# Mutations in a minibinder against a DUF2508 domain-containing protein

The target was a DUF2508 domain-containing protein from Eubacteriales.

Target sequence: MFRQKRLARAAQIRCENTRRAFHLSLQQLRQNEAAFQQAQEDFAIERTIYEHAALMCHCRAILRELRGSGTCLHL

Starting minibinder sequence: ETKQDLIKMVYEFVGDNNRSLRAAKKATQKELAAIKDPDSEEARLKRAKLRIIDAYLSQNALLVEIVELYAAQ

Backbone model:
């Protein structure tokens, strides 16, 4: 009983942290879009493109983790 | 719950971001049309910006598709 309760709580905390990480990733995407619109030079625009691709990859990885783990199916 | 909150966050993000991107696209198209020399560096930069805006819009559509696959689980 105690071991099962500790394991369930640890999974809940992991799920909450992963969900929080996804929210932060969306905020970083929002900031990247703002930086792209403010960019006036080729170098700045190029940097925002590479950053955007990395952020999108990160978002997809987080979503796959949430979907594949099943831990976020509990509420 | 967590699924519905994630879906809502993605829809709100995509909605806001796409509105901003579409406004930027229209403004950039207007600026490009005002450039007399289509071979100028300025014109090339504006055309590149339009391509990148379209890529951002496509990636936002992909993010919606991915979150909807998550919701179907």
């Amino acid at each position: 009983m105690f071991r099962q309760k500790r394991l369930a709580r640890a999974a809940q905390i992991r799920c909450e942290n992963t969900r929080r990480a996804f929210h932060l990733s969306l905020q970083q995407l929002r900031q990247n879009e703002a930086a792209f619109q403010q960019a006036q030079e080729d170098f700045a625009i190029e940097r925002t493109i590479y950053e955007h691709a990395a952020l999108m990859c990160h978002c997809r990885a987080i979503l796959r983790e949430l979907r594949g783990s099943g831990t976020c199916l509990h509420l | 719950e967590t699924k519905q909150d994630l879906i809502k966050m993605v829809y709100e993000f995509v909605g806001d971001n796409n509105r901003s991107l579409r406004a930027a696209k229209k403004a950039t198209q207007k600026e490009l049309a005002a450039i007399k020399d289509p071979d100028s560096e300025e014109a090339r930069l504006k055309r590149a910006k339009l391509r990148i805006i379209d890529a951002y819009l496509s990636q936002n559509a992909l993010l919606v598709e991915i979150v909807e696959l998550y919701a179907a689980q």

Every structure and every effect on binding described here was predicted by computation, and none was measured.

## Round 1: Y70F

Y70F, in the binder's second helix, left computed binding about level with that of the starting design, which served as the first template. The mutation removed a hydroxyl group and kept the aromatic ring. Neither version could be placed on the target with confidence, so there were no reliable contacts to compare, and Y70 was retained.

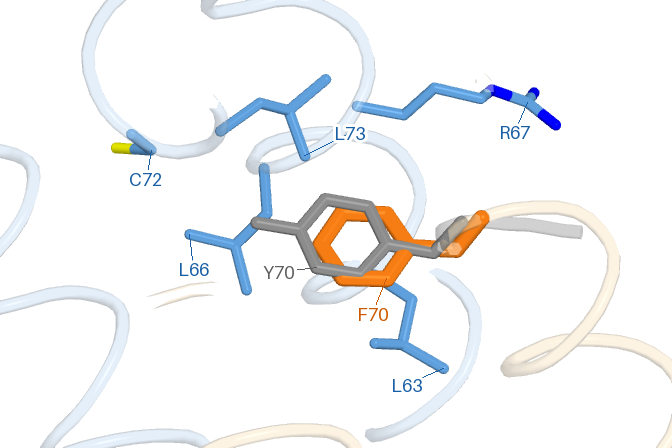
Y70F with target L63, L66, R67, C72 and L73, showing the old side chain in gray, the new one in orange and the target residues in blue. Throughout, dashed lines are the polar contacts of just the one model drawn; the text goes by what most predictions agree on, which may be fewer bonds.

## Round 2: Y56M

Predicted binding was essentially unchanged by Y56M. A flexible thioether replaced an aromatic side chain in the second helix, but the binder's position on the target was uncertain with either, and the template stayed as it was.

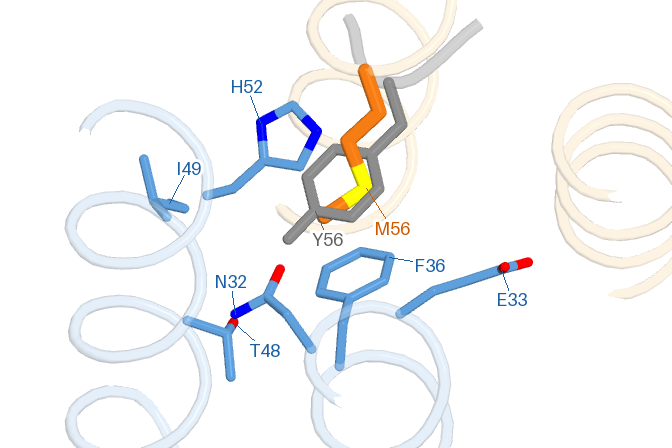
Y56M, shown with target N32, E33, F36, T48, I49 and H52.

## Round 3: M9Q

In the first helix, M9Q was predicted to be tolerated. Exchanging a hydrophobic side chain for a polar amide of similar length left the complex unresolved, and the mutation was not carried forward.

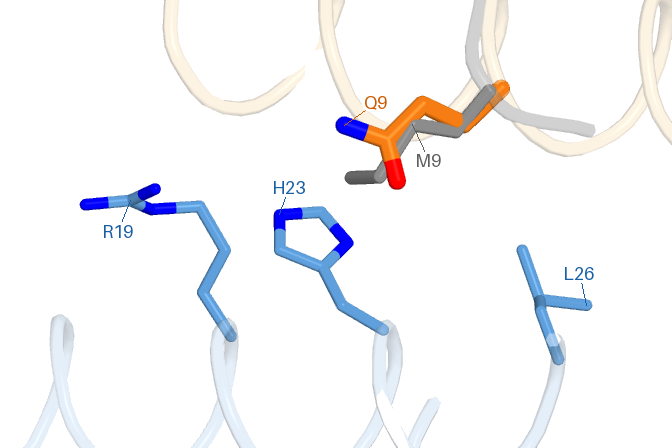
M9Q alongside target R19, H23 and L26.

## Round 4: Q59F

With Q59F, computed binding held steady. This change put a hydrophobic ring in place of an amide on the second helix. The added nonpolar surface did not produce a well-defined complex, and the template kept Q59.

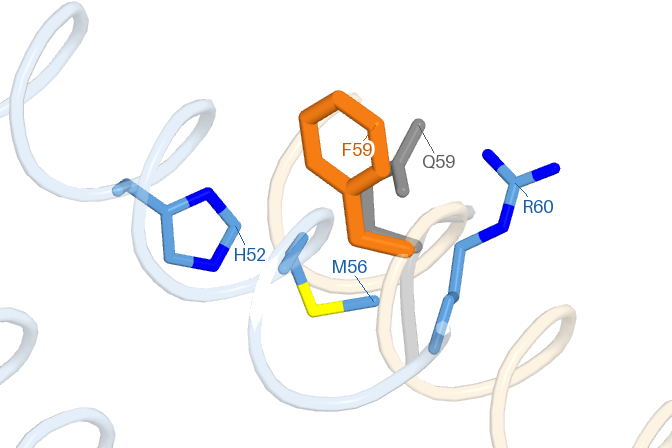
Close-up of Q59F with target H52, M56 and R60.

## Round 5: Y56S

Y56S made no appreciable difference to predicted binding. Tyrosine, methionine and the much smaller serine thus fared alike at binder position 56, and tyrosine stayed. Because none gave a dependable arrangement of the chains, the tie said little about what this position would need in a formed interface.

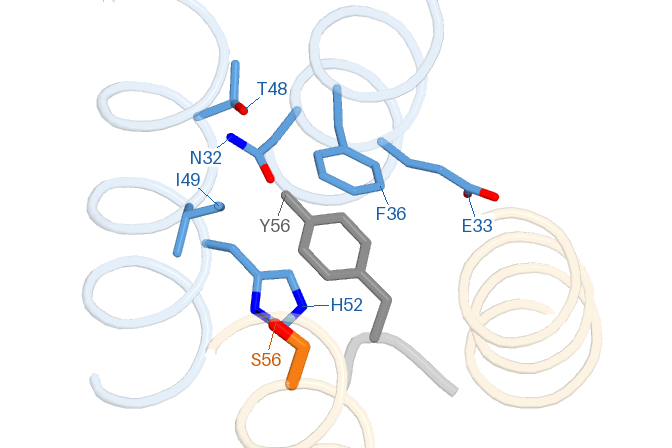
Y56S with target N32, E33, F36, T48, I49 and H52.

## Round 6: E1K

The charge reversal E1K, in the loop at the binder's N terminus, was predicted to be neutral. The binding mode was undefined with either charge, and the mutation was set aside.

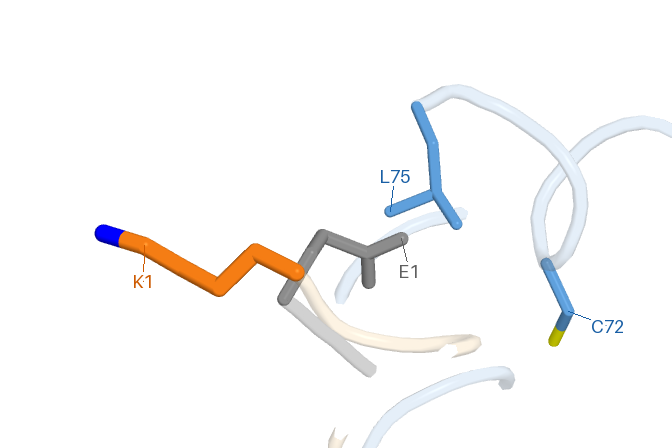
E1K, drawn with target C72 and L75.

## Round 7: V67Y

Computed binding went down with V67Y. A small branched side chain in the second helix gave way to a bulky aromatic one, which may have been harder to accommodate, although no trustworthy contacts were available to test that idea. The template retained V67.

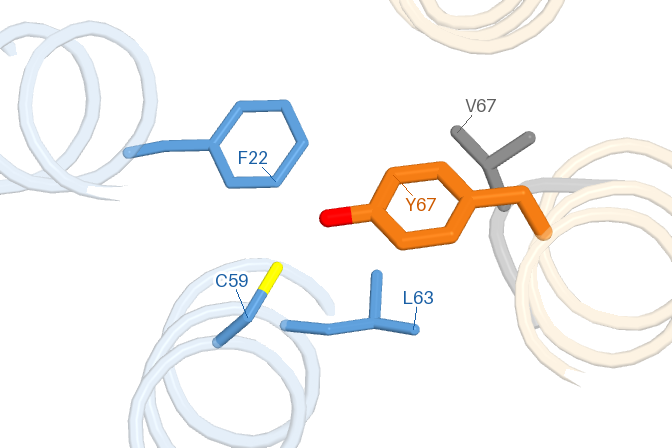
V67Y together with target F22, C59 and L63.

## Round 8: N17S

N17S, in the first helix, made predicted binding far stronger. With asparagine the binder had no reliable placement, whereas with serine it took up a defined position in which S17 formed a hydrogen bond to target E33.

Both side chains can donate a hydrogen bond to a carboxylate, but serine holds its donor closer to the backbone. A plausible inference is that the shorter residue could satisfy E33 while letting the binder's helix lie close against the target. The N17S variant became the template.

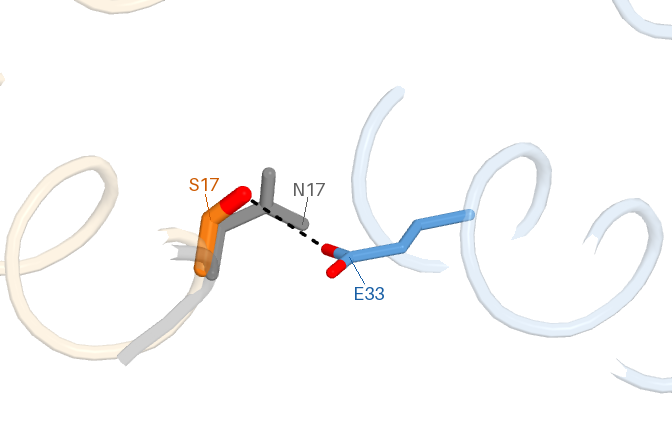
Close-up of N17S and target E33.

## Round 9: L21F

L21F was predicted to be damaging. Binder L21, a helical turn beyond S17, rested against target E33. Phenylalanine kept that contact and also reached target F36 and Q37, while binder T2 gained packing against target R19.

The added contacts did not account for the decline. The larger ring may have fitted awkwardly so near the hydrogen bond made by S17, and touching more of the target was evidently no guarantee of a better design. Leucine was kept.

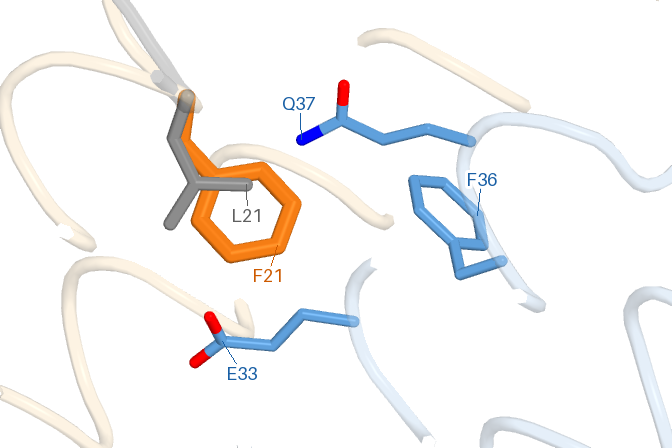
L21F with target E33, F36 and Q37.

## Round 10: Q73A

Shortening the binder's C-terminal loop residue through Q73A left computed binding much as before. Alanine lay against target R67 as glutamine had, suggesting that this contact did not require the amide. Binder Y70 lost its packing with target L66 and L73 at no evident cost. The template was unchanged.

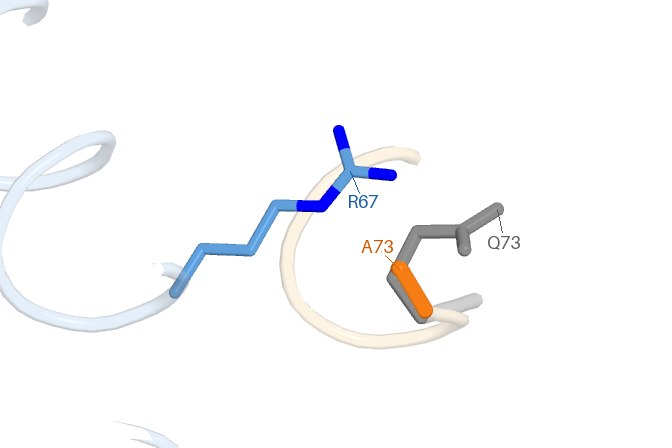
Q73A, shown with target R67.

## Round 11: T2W

T2W, in the N-terminal loop, was predicted to be tolerated but offered no advantage. Threonine had only grazed target L75, whereas tryptophan packed against target C15, and binder L6 lost contact with target R19. The gain and loss may have offset each other, or this end of the binder may have contributed little. T2 remained in the template.

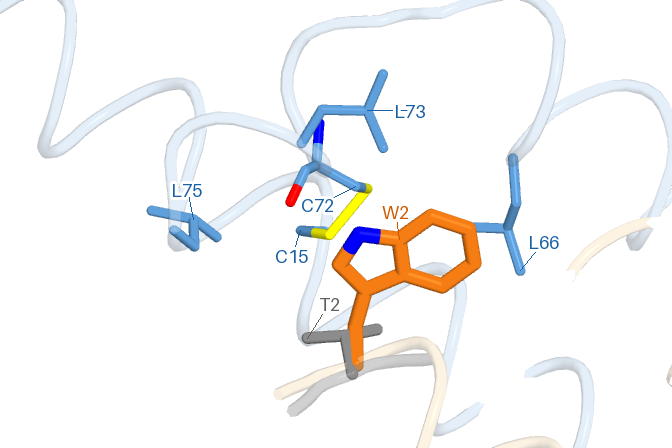
T2W with target C15, L66, C72, L73 and L75.

## Round 12: L63I

Predicted binding was weaker after L63I. Binder L63, in the second helix, had made only glancing contact with target L26, M56 and C59. Isoleucine packed against M56 and the target's own L63, but no longer reached L26 or C59.

Since these side chains are the same size, shape was the likelier cause. Isoleucine branches next to the backbone and is somewhat less favorable in a helix, and either property could have mattered. The mutation was dropped.

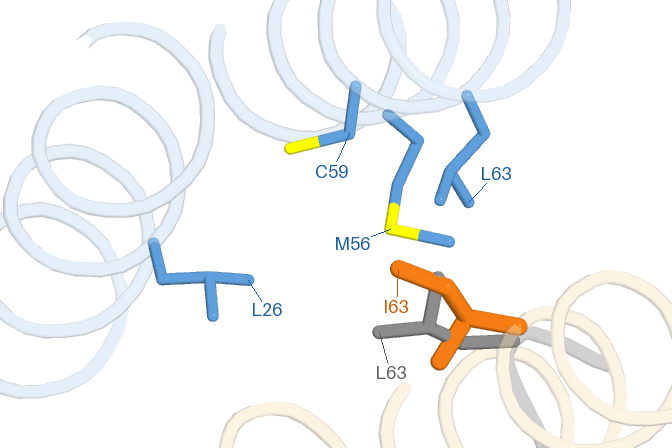
Binder mutation L63I with target L26, M56, C59 and L63.

## Round 13: L21K

L21K sent computed binding sharply down. Leucine had packed against target E33, but with lysine the binder could no longer be confidently positioned at all, even though a positive charge might seem a natural partner for glutamate.

Taken with L21F, this suggested that binder position 21 suited a moderately sized aliphatic side chain, with an aromatic ring fitting less well and a flexible, charged chain much less well. The template kept L21.

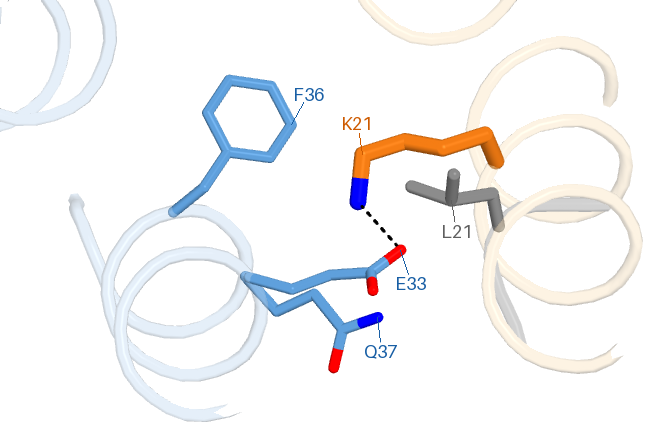
L21K, drawn with target E33, F36 and Q37.

## Round 14: N60H

In the second helix, N60H weakened predicted binding. Asparagine had brushed target M56, and histidine brushed target H52 instead. Farther away, packing was lost between binder L6 and target R19 and between binder Y70 and target L73. These distant changes hinted that the ring had shifted how the binder sat, and it was not adopted.

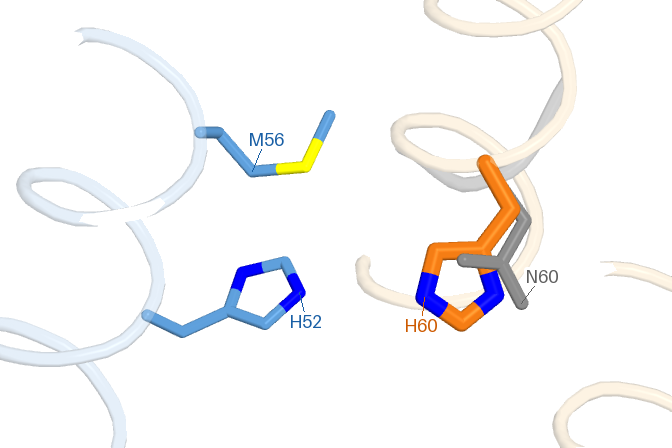
N60H alongside target H52 and M56.

## Round 15: N60V

N60V was predicted to be damaging as well. Valine traded the light contact with target M56 for an equally light one with target E33. Binder A24 gained packing against target Q37, but binder L6 and Y70 again parted from target R19 and L73, respectively.

With both an aromatic ring and a small hydrophobic branch disfavored, the particular shape and polarity of asparagine may have helped seat the binder, despite its minimal direct contact. N60 was retained.

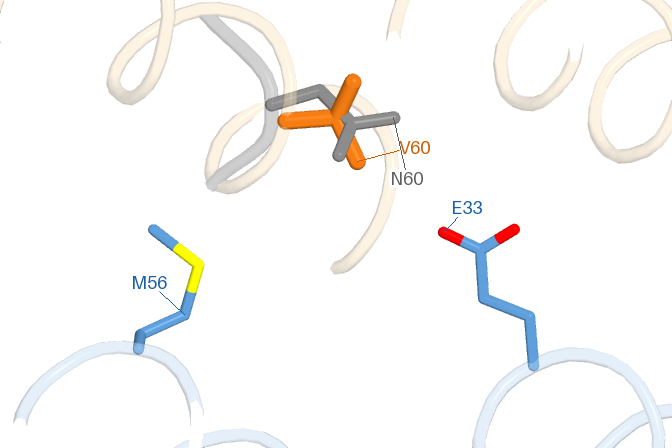
N60V with target E33 and M56.

## Round 16: I66E

Computed binding went up by a large margin with I66E. Isoleucine, late in the second helix, had packed against target R60 and L63. Glutamate preserved those contacts, extended the packing to target R64, and formed salt bridges with target R64 and R67. It probably suited this arginine-rich patch because its methylene groups could still pack while its carboxylate supplied a complementary charge.

Elsewhere, binder Q59 gained a hydrogen bond to target R60, and binder T2 and L63 settled against target L75 and C59, respectively. Binder Y70 lost contact with target L73, which suggested that the same loss was not enough to explain the results at position 60. I66E was carried forward.

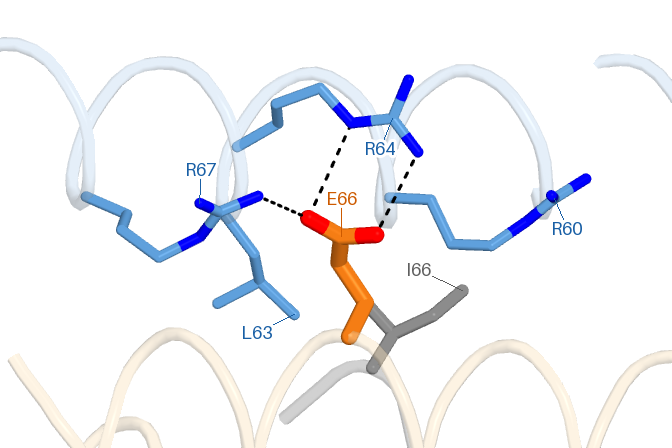
I66E with target R60, L63, R64 and R67.

## The design combining N17S and I66E

The highest-ranked variant carried N17S and I66E. Its predicted binding was far stronger than that of the starting design, and its interface was modelled with confidence.

Final minibinder sequence: ETKQDLIKMVYEFVGDSNRSLRAAKKATQKELAAIKDPDSEEARLKRAKLRIIDAYLSQNALLVEEVELYAAQ

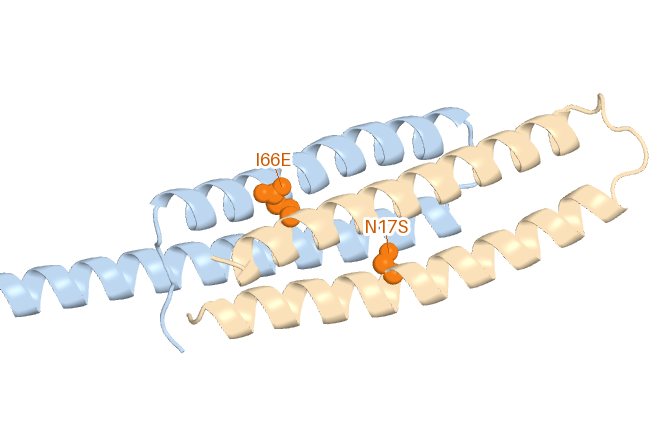
The whole final complex, with the target in pale blue, the binder in pale orange and the side chains changed by N17S and I66E as orange spheres.

## What the predictions favor against this target

Above all, the predictions favored a small hydrogen-bond donor at binder position 17, facing target E33, and an acidic side chain at position 66, facing target R64 and R67. Serine and glutamate filled these roles, and each was supported by a single mutation with a large predicted effect.

The rest of the modelled interface combined nonpolar packing with polar pairing. On the binder's first helix, L6, M9, V10 and F13 covered a target surface formed by R19, F22, H23, L26, L29 and R30. Binder D5 and D16 made salt bridges to target R19 and R30, repeating the pairing of acid with arginine, and binder S20 hydrogen-bonded to target Q37.

On the second helix, binder K49, I52, I53 and Y56 gathered around target F36, with Y56 also hydrogen-bonding to target N32 and the backbone of T48. Binder Q59 and L63 met target M56, while binder V67 and Y70 lay against target L63. These roles were read mainly from the final model, since the mutations at positions 9, 56, 59, 67 and 70 were tried only without a defined interface.

The predictions also favored keeping leucine at binder positions 21 and 63, asparagine at 60 and, less certainly, valine at 67, whereas T2 and Q73 tolerated the replacements tried. They argued most strongly against lysine at 21, and also against phenylalanine there, histidine or valine at 60, isoleucine at 63 and tyrosine at 67. Overall, they favored a binder that offers acidic groups to the target's arginines and keeps compact, uncharged side chains around target E33.